Fitting a nanobody to ThiS

A histidine, the only one in the chain, sits just after a glycine on the surface of interest, with leucines, alanines and basic side chains for neighbours. It belongs to our target, the bacterial thiamine biosynthesis protein ThiS.

The target sequence: MKVRVLKLGHAAKEVEVGAGTTVEEALQASGIEQDGYSVTVNGVGANLSASTREGDVIALVPKVEGGN

The starting nanobody: QVQLQESGGGLVQPGGSLRLSCAASGSIFALDYYGWYRQAPGKQREPVAISLGANTILYAEPVKGRFTISRDNAQNKVYLQMNSLKPEDTAVYYCWLFDPEDFHESWGQGTQVTVSS

Here is the predicted structure of the unmutated complex.
């Protein structure tokens, strides 16, 4: 199945993955580093352990600085 | 494939406002991934305002509260309203669109924004 990994401002890659592949595994397969970016799947915040589906868009977005 | 063309750039004084437009050659009402990047001289292109699926909109920290992204599906346009402009906003601004059905990114040609006294 195909999943797209998009790091805003840096890279976009399509990866072929198997059923049951997690977000983390898809990121690793893409070779795109998370670099502390937040993860979304189809625009919704997601855990690295979440399973992917055909045509998912995993988008790495800059974290909102936890500040004060 | 969707083709993009920016307009609305120009020379403006600090504190001024500009509204950038991005015209798309096809319908964009089904596309949730769109936005604006910019590239200042000698810098890497960086995201400015990006819409993701589920009505999630992200702004770069330097522009939060000053810039607003929007779209008009009936006219197939994406907009960037830029208020309280500063000299550091000077850059070429690029419209960006991602079509998840085709796994294809589209970029415009860029429009120059110059903020100078």
């Amino acid at each position: 199945m195909k999943v797209r990994v998009l790091k805003l401002g840096h890279a976009a890659k399509e990866v072929e993955v198997g059923a049951g592949t997690t977000v983390e595994e898809a990121l690793q397969a893409s070779g795109i580093e998370q670099d502390g970016y937040s993860v979304t799947v189809n625009g919704v915040g997601a855990n690295l352990s979440a399973s992917t589906r055909e045509g998912d868009v995993i988008a790495l977005v800059p974290k909102v600085e936890g500040g004060n | 494939q969707v083709q993009l063309q920016e307009s609305g750039g120009g020379l403006v004084q600090p504190g001024g406002s500009l509204r950038l437009s991005c015209a798309a050659s096809g319908s964009i009402f089904a596309l949730d991934y769109y936005g604006w990047y910019r590239q200042a001289p000698g810098k890497q292109r960086e995201p400015v305002a990006i819409s993701l699926g589920a009505n999630t909109i992200l702004y770069a920290e330097p522009v939060k509260g000053r810039f607003t992204i929007s779209r008009d599906n009936a006219q197939n346009k994406v907009y960037l309203q830029m208020n309280s402009l500063k000299p550091e906003d000077t850059a070429v601004y690029y419209c960006w669109l991602f079509d998840p059905e085709d796994f294809h990114e589209s970029w415009g040609q860029g429009t120059q924004v110059t903020v100078s006294s």

Every structure and binding outcome here is a computer prediction, and nothing is measured. Residues are numbered sequentially along each chain, not by an antibody scheme. Each step edits the incumbent, the best binder so far, and all edits fall in its binding loops, CDR1, CDR2 and CDR3.

What happens if we change the binder's leucine 58 to lysine, in CDR2?

Result: Predicted binding is about the same, and the starting design remains the incumbent. Neither version can be placed on the target with confidence, so there are no dependable contacts to tell us why a charge makes so little difference here.

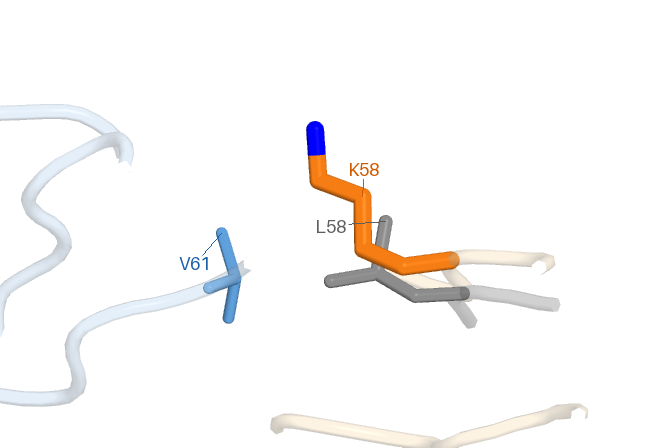
Leucine 58 to lysine near target Val61, with the old side chain gray, the new one orange and target residues blue. Each close-up shows one of several predicted models, with close polar atoms joined by dashes; the text follows the consensus of the predictions, so the two can differ.

In CDR1, how does tyrosine 33 to histidine fare?

Result: This variant is expected to be a weaker binder and is set aside. Histidine offers a smaller, more polar ring, but with no reliable pose before or after, we cannot tie the loss to a contact.

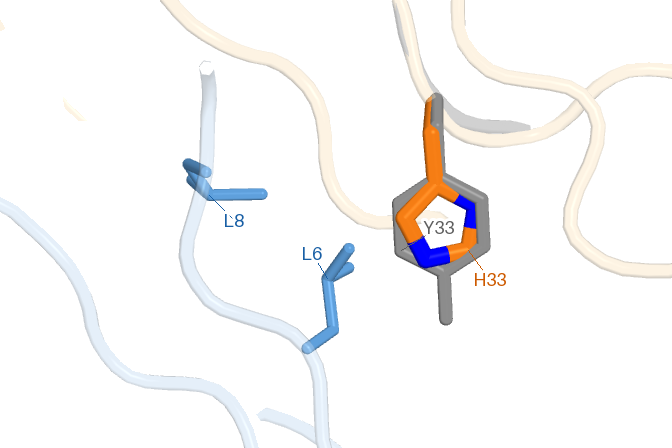
Tyrosine 33 to histidine by target Leu6 and Leu8, with the old binder laid onto the new pose.

Suppose we put an acid there, changing tyrosine 33 to glutamate?

Result: Again a weaker binder is expected, so Tyr33 stays. A broad aromatic face gives way to a flexible, negatively charged side chain. What either one touches is uncertain.

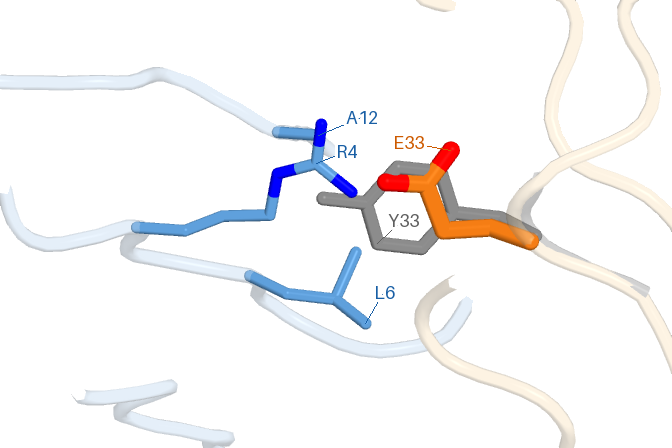
Tyrosine 33 to glutamate, overlaid on the new pose beside target Arg4, Leu6 and Ala12.

Moving to CDR3, what should we expect from phenylalanine 103 to lysine?

Result: The prediction is a weaker binder, and the edit is dropped. The position may prefer a nonpolar side chain, though that is only an inference while the binder's placement is unresolved.

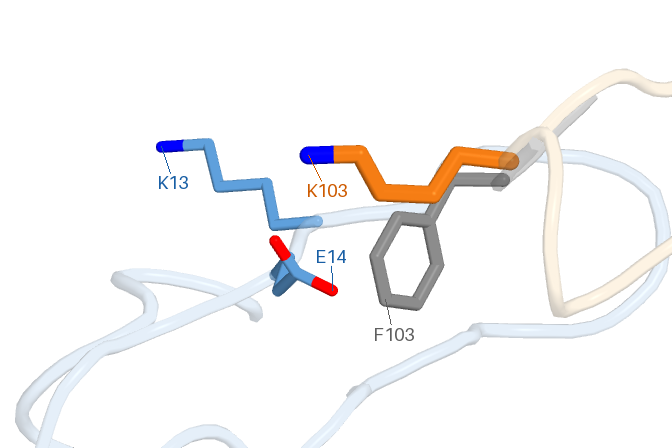
Phenylalanine 103 to lysine, overlaid on the new pose near target Lys13 and Glu14.

What does a charge reversal in the same loop do, glutamate 105 to arginine?

Result: Expected binding is essentially unchanged, and the incumbent stands. Neither design has a trustworthy pose, so the tie says little about which charge would suit a formed interface.

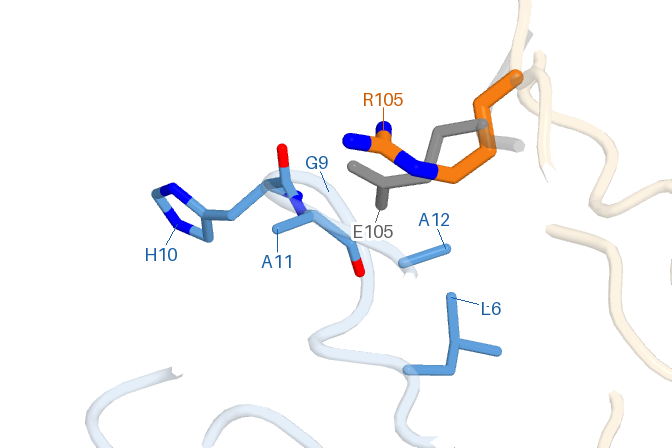
Glutamate 105 to arginine, overlaid on the new pose with target Leu6 and Gly9 through Ala12.

And if the charge is simply removed, with glutamate 105 to methionine?

Result: This is expected to be neither a stronger nor a weaker binder, and Glu105 is retained. Methionine has similar reach and is nonpolar, but the complex remains too uncertain to interpret.

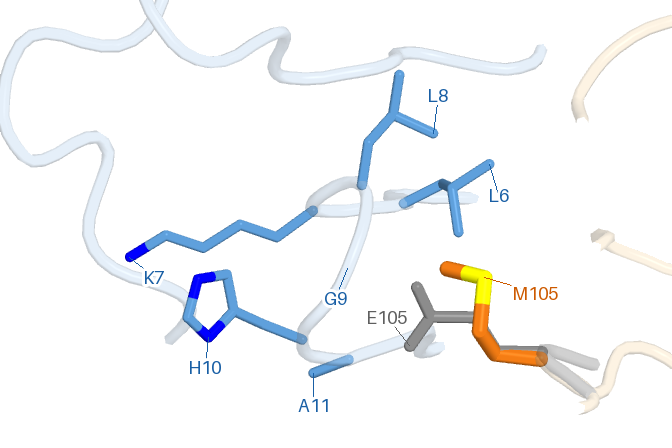
Glutamate 105 to methionine, overlaid on the new pose along target Leu6 through Ala11.

Back in CDR1, what comes of changing tyrosine 33 to alanine?

Result: A weaker binder is predicted, and the tyrosine is kept. Histidine, glutamate and alanine all fall short, which suggests that the large ring matters. Without a settled pose, we cannot say whether it serves the interface or the loop's own shape.

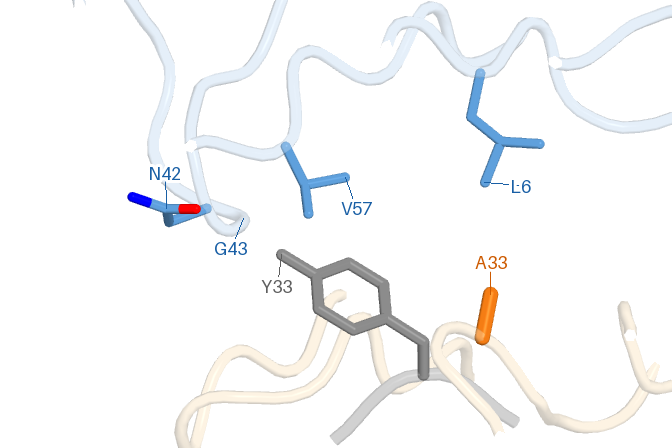
Tyrosine 33 to alanine, with target Leu6, Asn42, Gly43 and Val57.

How about exchanging an acid for its amide in CDR3, aspartate 102 to asparagine?

Result: Modelled binding stays about level, so the edit is not adopted. It preserves shape while removing a charge, and there are still no reliable contacts to examine.

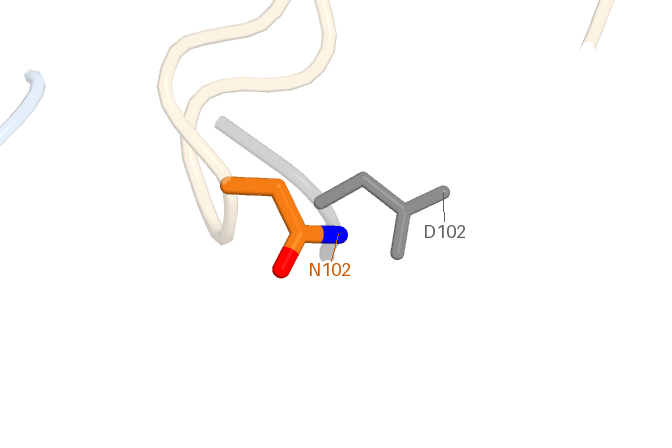
Aspartate 102 to asparagine, overlaid on the new pose, with no target residue close enough to draw.

One residue along, what is the effect of phenylalanine 103 to leucine?

Result: This design is expected to be a stronger binder and becomes the incumbent. A credible pose now emerges, with Leu103 lying against target Arg4, Ala12, Lys13 and Glu14. Most of these strand residues are charged, but their charges sit at the ends of hydrocarbon stems. Leucine plausibly fits among those stems better than a rigid ring or a positively charged lysine.

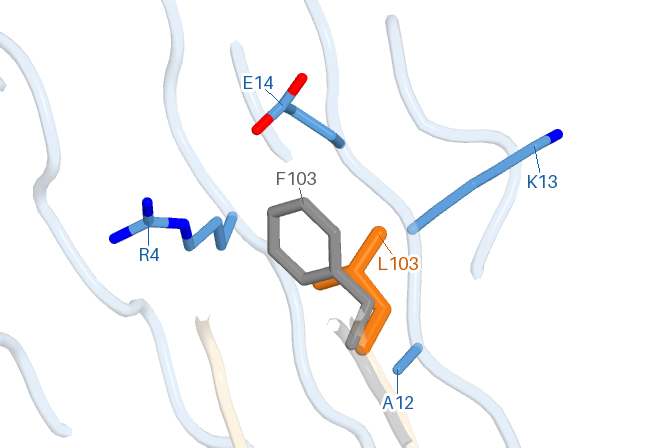
Phenylalanine 103 to leucine, overlaid on the new pose with target Arg4, Ala12, Lys13 and Glu14.

With Leu103 in place, what follows from proline 100 to tyrosine, also in CDR3?

Result: The variant comes out as a weaker predicted binder and is discarded. In the incumbent, the backbone of Pro100 hydrogen bonds to target Arg4, whereas with tyrosine the pose becomes uncertain. Proline restricts the backbone and may hold the loop in the shape that this bond needs.

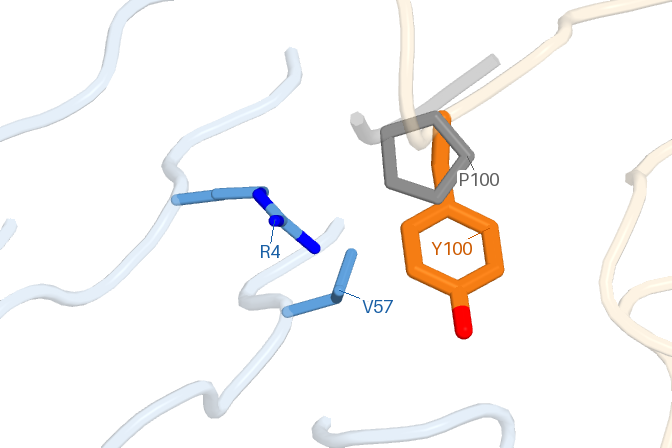
Proline 100 to tyrosine, with target Arg4 and Val57.

What about three edits together, glycine 53 to serine in CDR2, with phenylalanine 98 to leucine and glutamate 101 to valine in CDR3?

Result: A far weaker binder is expected, and none of them is carried forward. Beforehand, Phe98 rests on target Leu6 and Ala12, while Gly53 only grazes target Asn42 and Gly43, and Glu101 just reaches target Arg4. Afterwards there is no dependable placement. Losing the ring's nonpolar contact is a reasonable suspect, but this step cannot separate the edits.

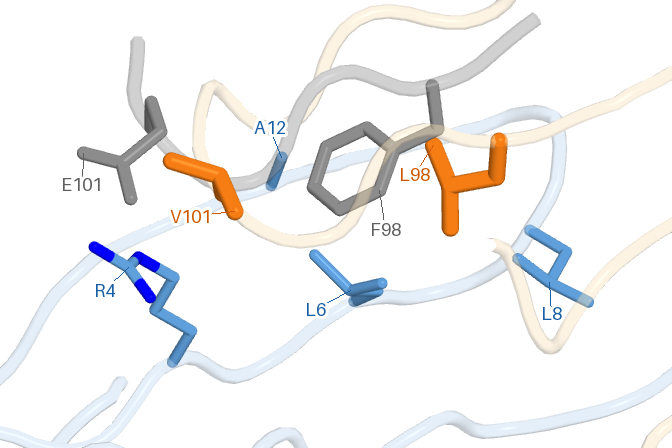
Phenylalanine 98 to leucine and glutamate 101 to valine, with target Arg4, Leu6, Leu8 and Ala12.

At the base of CDR3, how does tryptophan 96 to arginine turn out?

Result: It is expected to be a far weaker binder, so Trp96 stays. The tryptophan presses against target Leu6 and Leu8, and with arginine the binder no longer has a clear pose. The likely reason is that leucines suit a broad ring and offer nothing to compensate a buried charge.

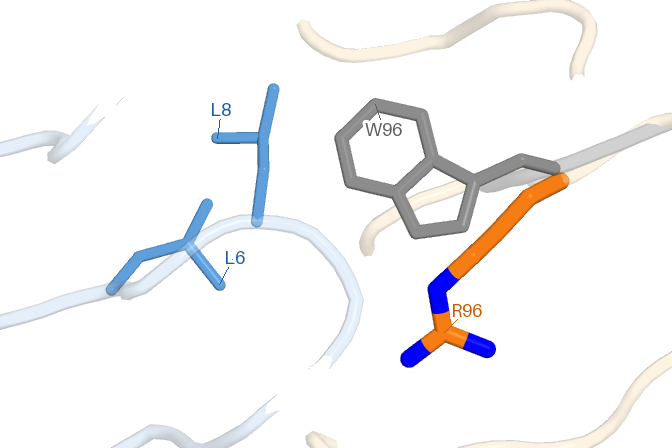
Tryptophan 96 to arginine by target Leu6 and Leu8, with the variant laid onto the earlier pose.

What if we edit every loop at once, with tyrosine 34 to valine, glycine 53 to methionine and leucine 103 to valine?

Result: The combination is expected to be a far stronger binder, and all three edits enter the incumbent. Position 34, in CDR1, has no persistent target contact either way. Met53 settles against target Asn42, which glycine only brushed. Val103 keeps target Arg4, Ala12 and Lys13 but lets go of Glu14.

Elsewhere in CDR2, Asn55 gains contact with target Val44, and Leu58 with target Val64. Closer seating of this loop may account for the gain, although no single edit can claim the credit.

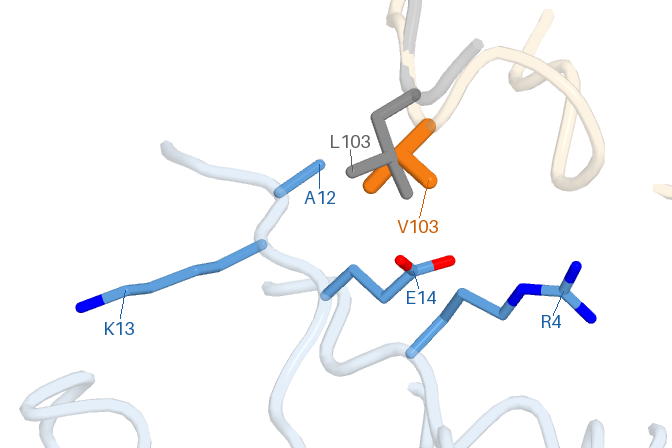
Leucine 103 to valine, with target Arg4, Ala12, Lys13 and Glu14.

How does this design respond to tyrosine 33 to leucine in CDR1, plus asparagine 55 to arginine and leucine 58 to isoleucine in CDR2?

Result: The prediction is a far weaker binder, and the set is rejected. Leu33 still meets target Val57. Arg55 keeps the contact with target Val44, adds Gly43 and hydrogen bonds to the backbone of Asn42. Ile58 holds target Val61 but loses Val64.

The effects also spread. Binder Glu105 loses its contact with target Leu6 and its hydrogen bond to the Gly9 backbone, while binder Tyr37 now touches and bonds to that glycine. Val103 trades target Arg4 for Glu14. The interface seems to shift as a whole, and this step alone cannot assign the cause.

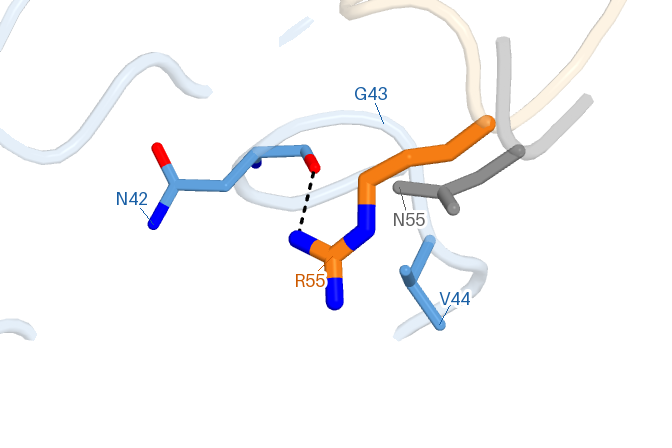
Asparagine 55 to arginine, with target Asn42, Gly43 and Val44.

What does removing a hydroxyl from CDR2 do, with tyrosine 59 to phenylalanine?

Result: Predicted binding hardly moves, and Tyr59 remains. Tyrosine skims target Val64 and Glu65, and phenylalanine skims only Val64. So marginal a contact probably leaves the hydroxyl little to contribute.

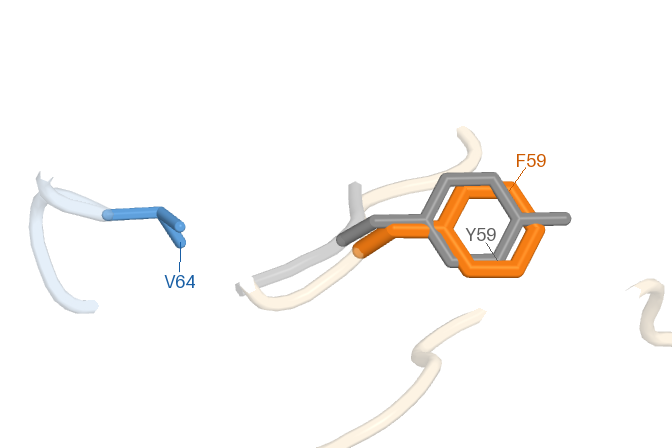
Tyrosine 59 to phenylalanine beside target Val64.

Now that the binder has changed elsewhere, what of valine 103 to phenylalanine, the original residue?

Result: A far weaker binder is expected, and Val103 is kept. Its contacts with target Arg4, Ala12 and Lys13 give way to an unresolved pose. Leucine and valine have each now outdone phenylalanine, suggesting that this patch suits a compact aliphatic side chain.

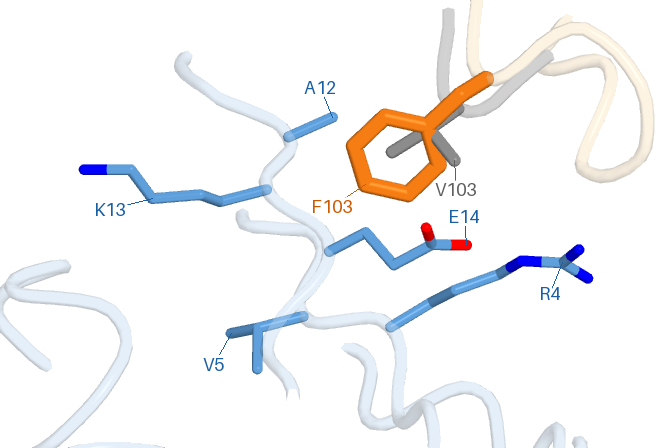
Valine 103 to phenylalanine, with target Arg4, Val5 and Ala12 through Glu14.

Nearby in CDR3, what would you predict for glutamate 105 to lysine?

Result: This variant is expected to be a far weaker binder and is not kept. Glu105 lies against target Leu6 and Gly9 and hydrogen bonds to the Gly9 backbone. Lysine's charged tip cannot accept such a bond, which may be why the pose loses its definition. Arginine and methionine made little difference earlier, perhaps because the starting design had no settled interface to disrupt.

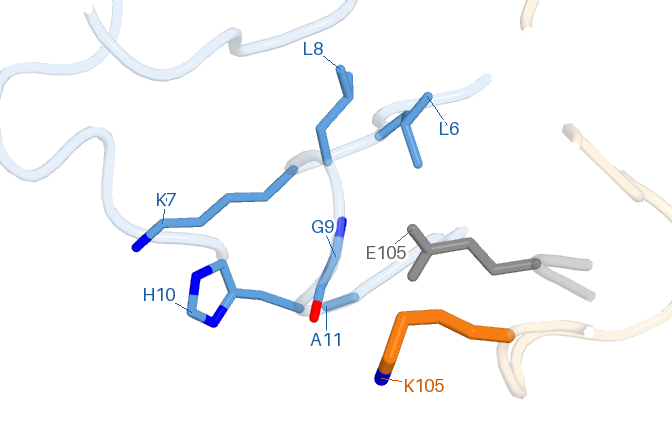
Glutamate 105 to lysine, overlaid on the earlier pose along target Leu6 through Ala11.

What does asparagine 55 to arginine do on its own?

Result: The design is expected to be a stronger binder and takes over as incumbent. Where Asn55 rested only on target Val44, Arg55 covers Gly43 too and hydrogen bonds to the Asn42 backbone. Its neighbour Thr56 gains a backbone-to-backbone hydrogen bond with target Gly43. Arginine's reach and hydrogen bond donors appear to suit this loop's accessible backbone. The earlier loss with Arg55 therefore points to Leu33, Ile58 or the way the edits combined.

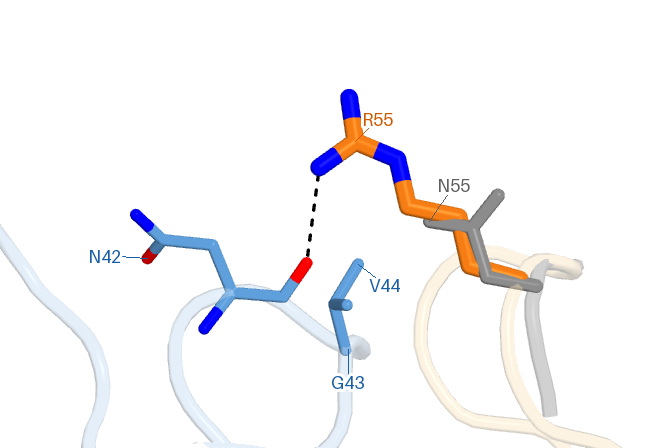
Asparagine 55 to arginine as a single edit, with target Asn42, Gly43 and Val44.

The best design overall is this last incumbent: QVQLQESGGGLVQPGGSLRLSCAASGSIFALDYVGWYRQAPGKQREPVAISLMARTILYAEPVKGRFTISRDNAQNKVYLQMNSLKPEDTAVYYCWLFDPEDVHESWGQGTQVTVSS

It carries Val34, Met53, Arg55 and Val103, has a confidently modelled interface, and is expected to be a far stronger binder than the starting nanobody.

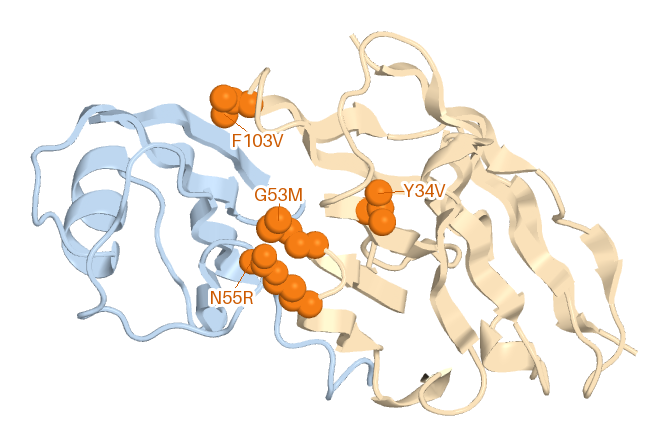
The whole final complex, with the target pale blue, the binder pale orange and side chains that differ from the start as orange spheres.

So what does ThiS want from a binder? The predictions favor nonpolar cover for target Leu6 and Leu8, supplied by the binder's aromatic Trp96 and Phe98 together with Ile50. Around that patch they favor a compact aliphatic residue at binder position 103 against target Ala12 and Lys13, proline at 100 presenting its backbone to target Arg4, and glutamate at 105 bonding to the backbone of target Gly9.

Along the target loop from Asn42 to Val44, they favor a long hydrogen bond donor, Arg55, with backbone pairing through Thr56. Met53 adds contact there, though it is never tested alone. Binder Tyr33 covers target Val57, and Leu58 spans target Val61 and Val64.

The predictions argue against arginine at binder position 96, tyrosine at 100, phenylalanine or lysine at 103, smaller replacements for Tyr33 and, once the interface has formed, lysine at 105. Overall, they favor well-sized nonpolar side chains on the target's hydrophobic surface, bordered by hydrogen bonds to the backbone of its glycine-containing loops.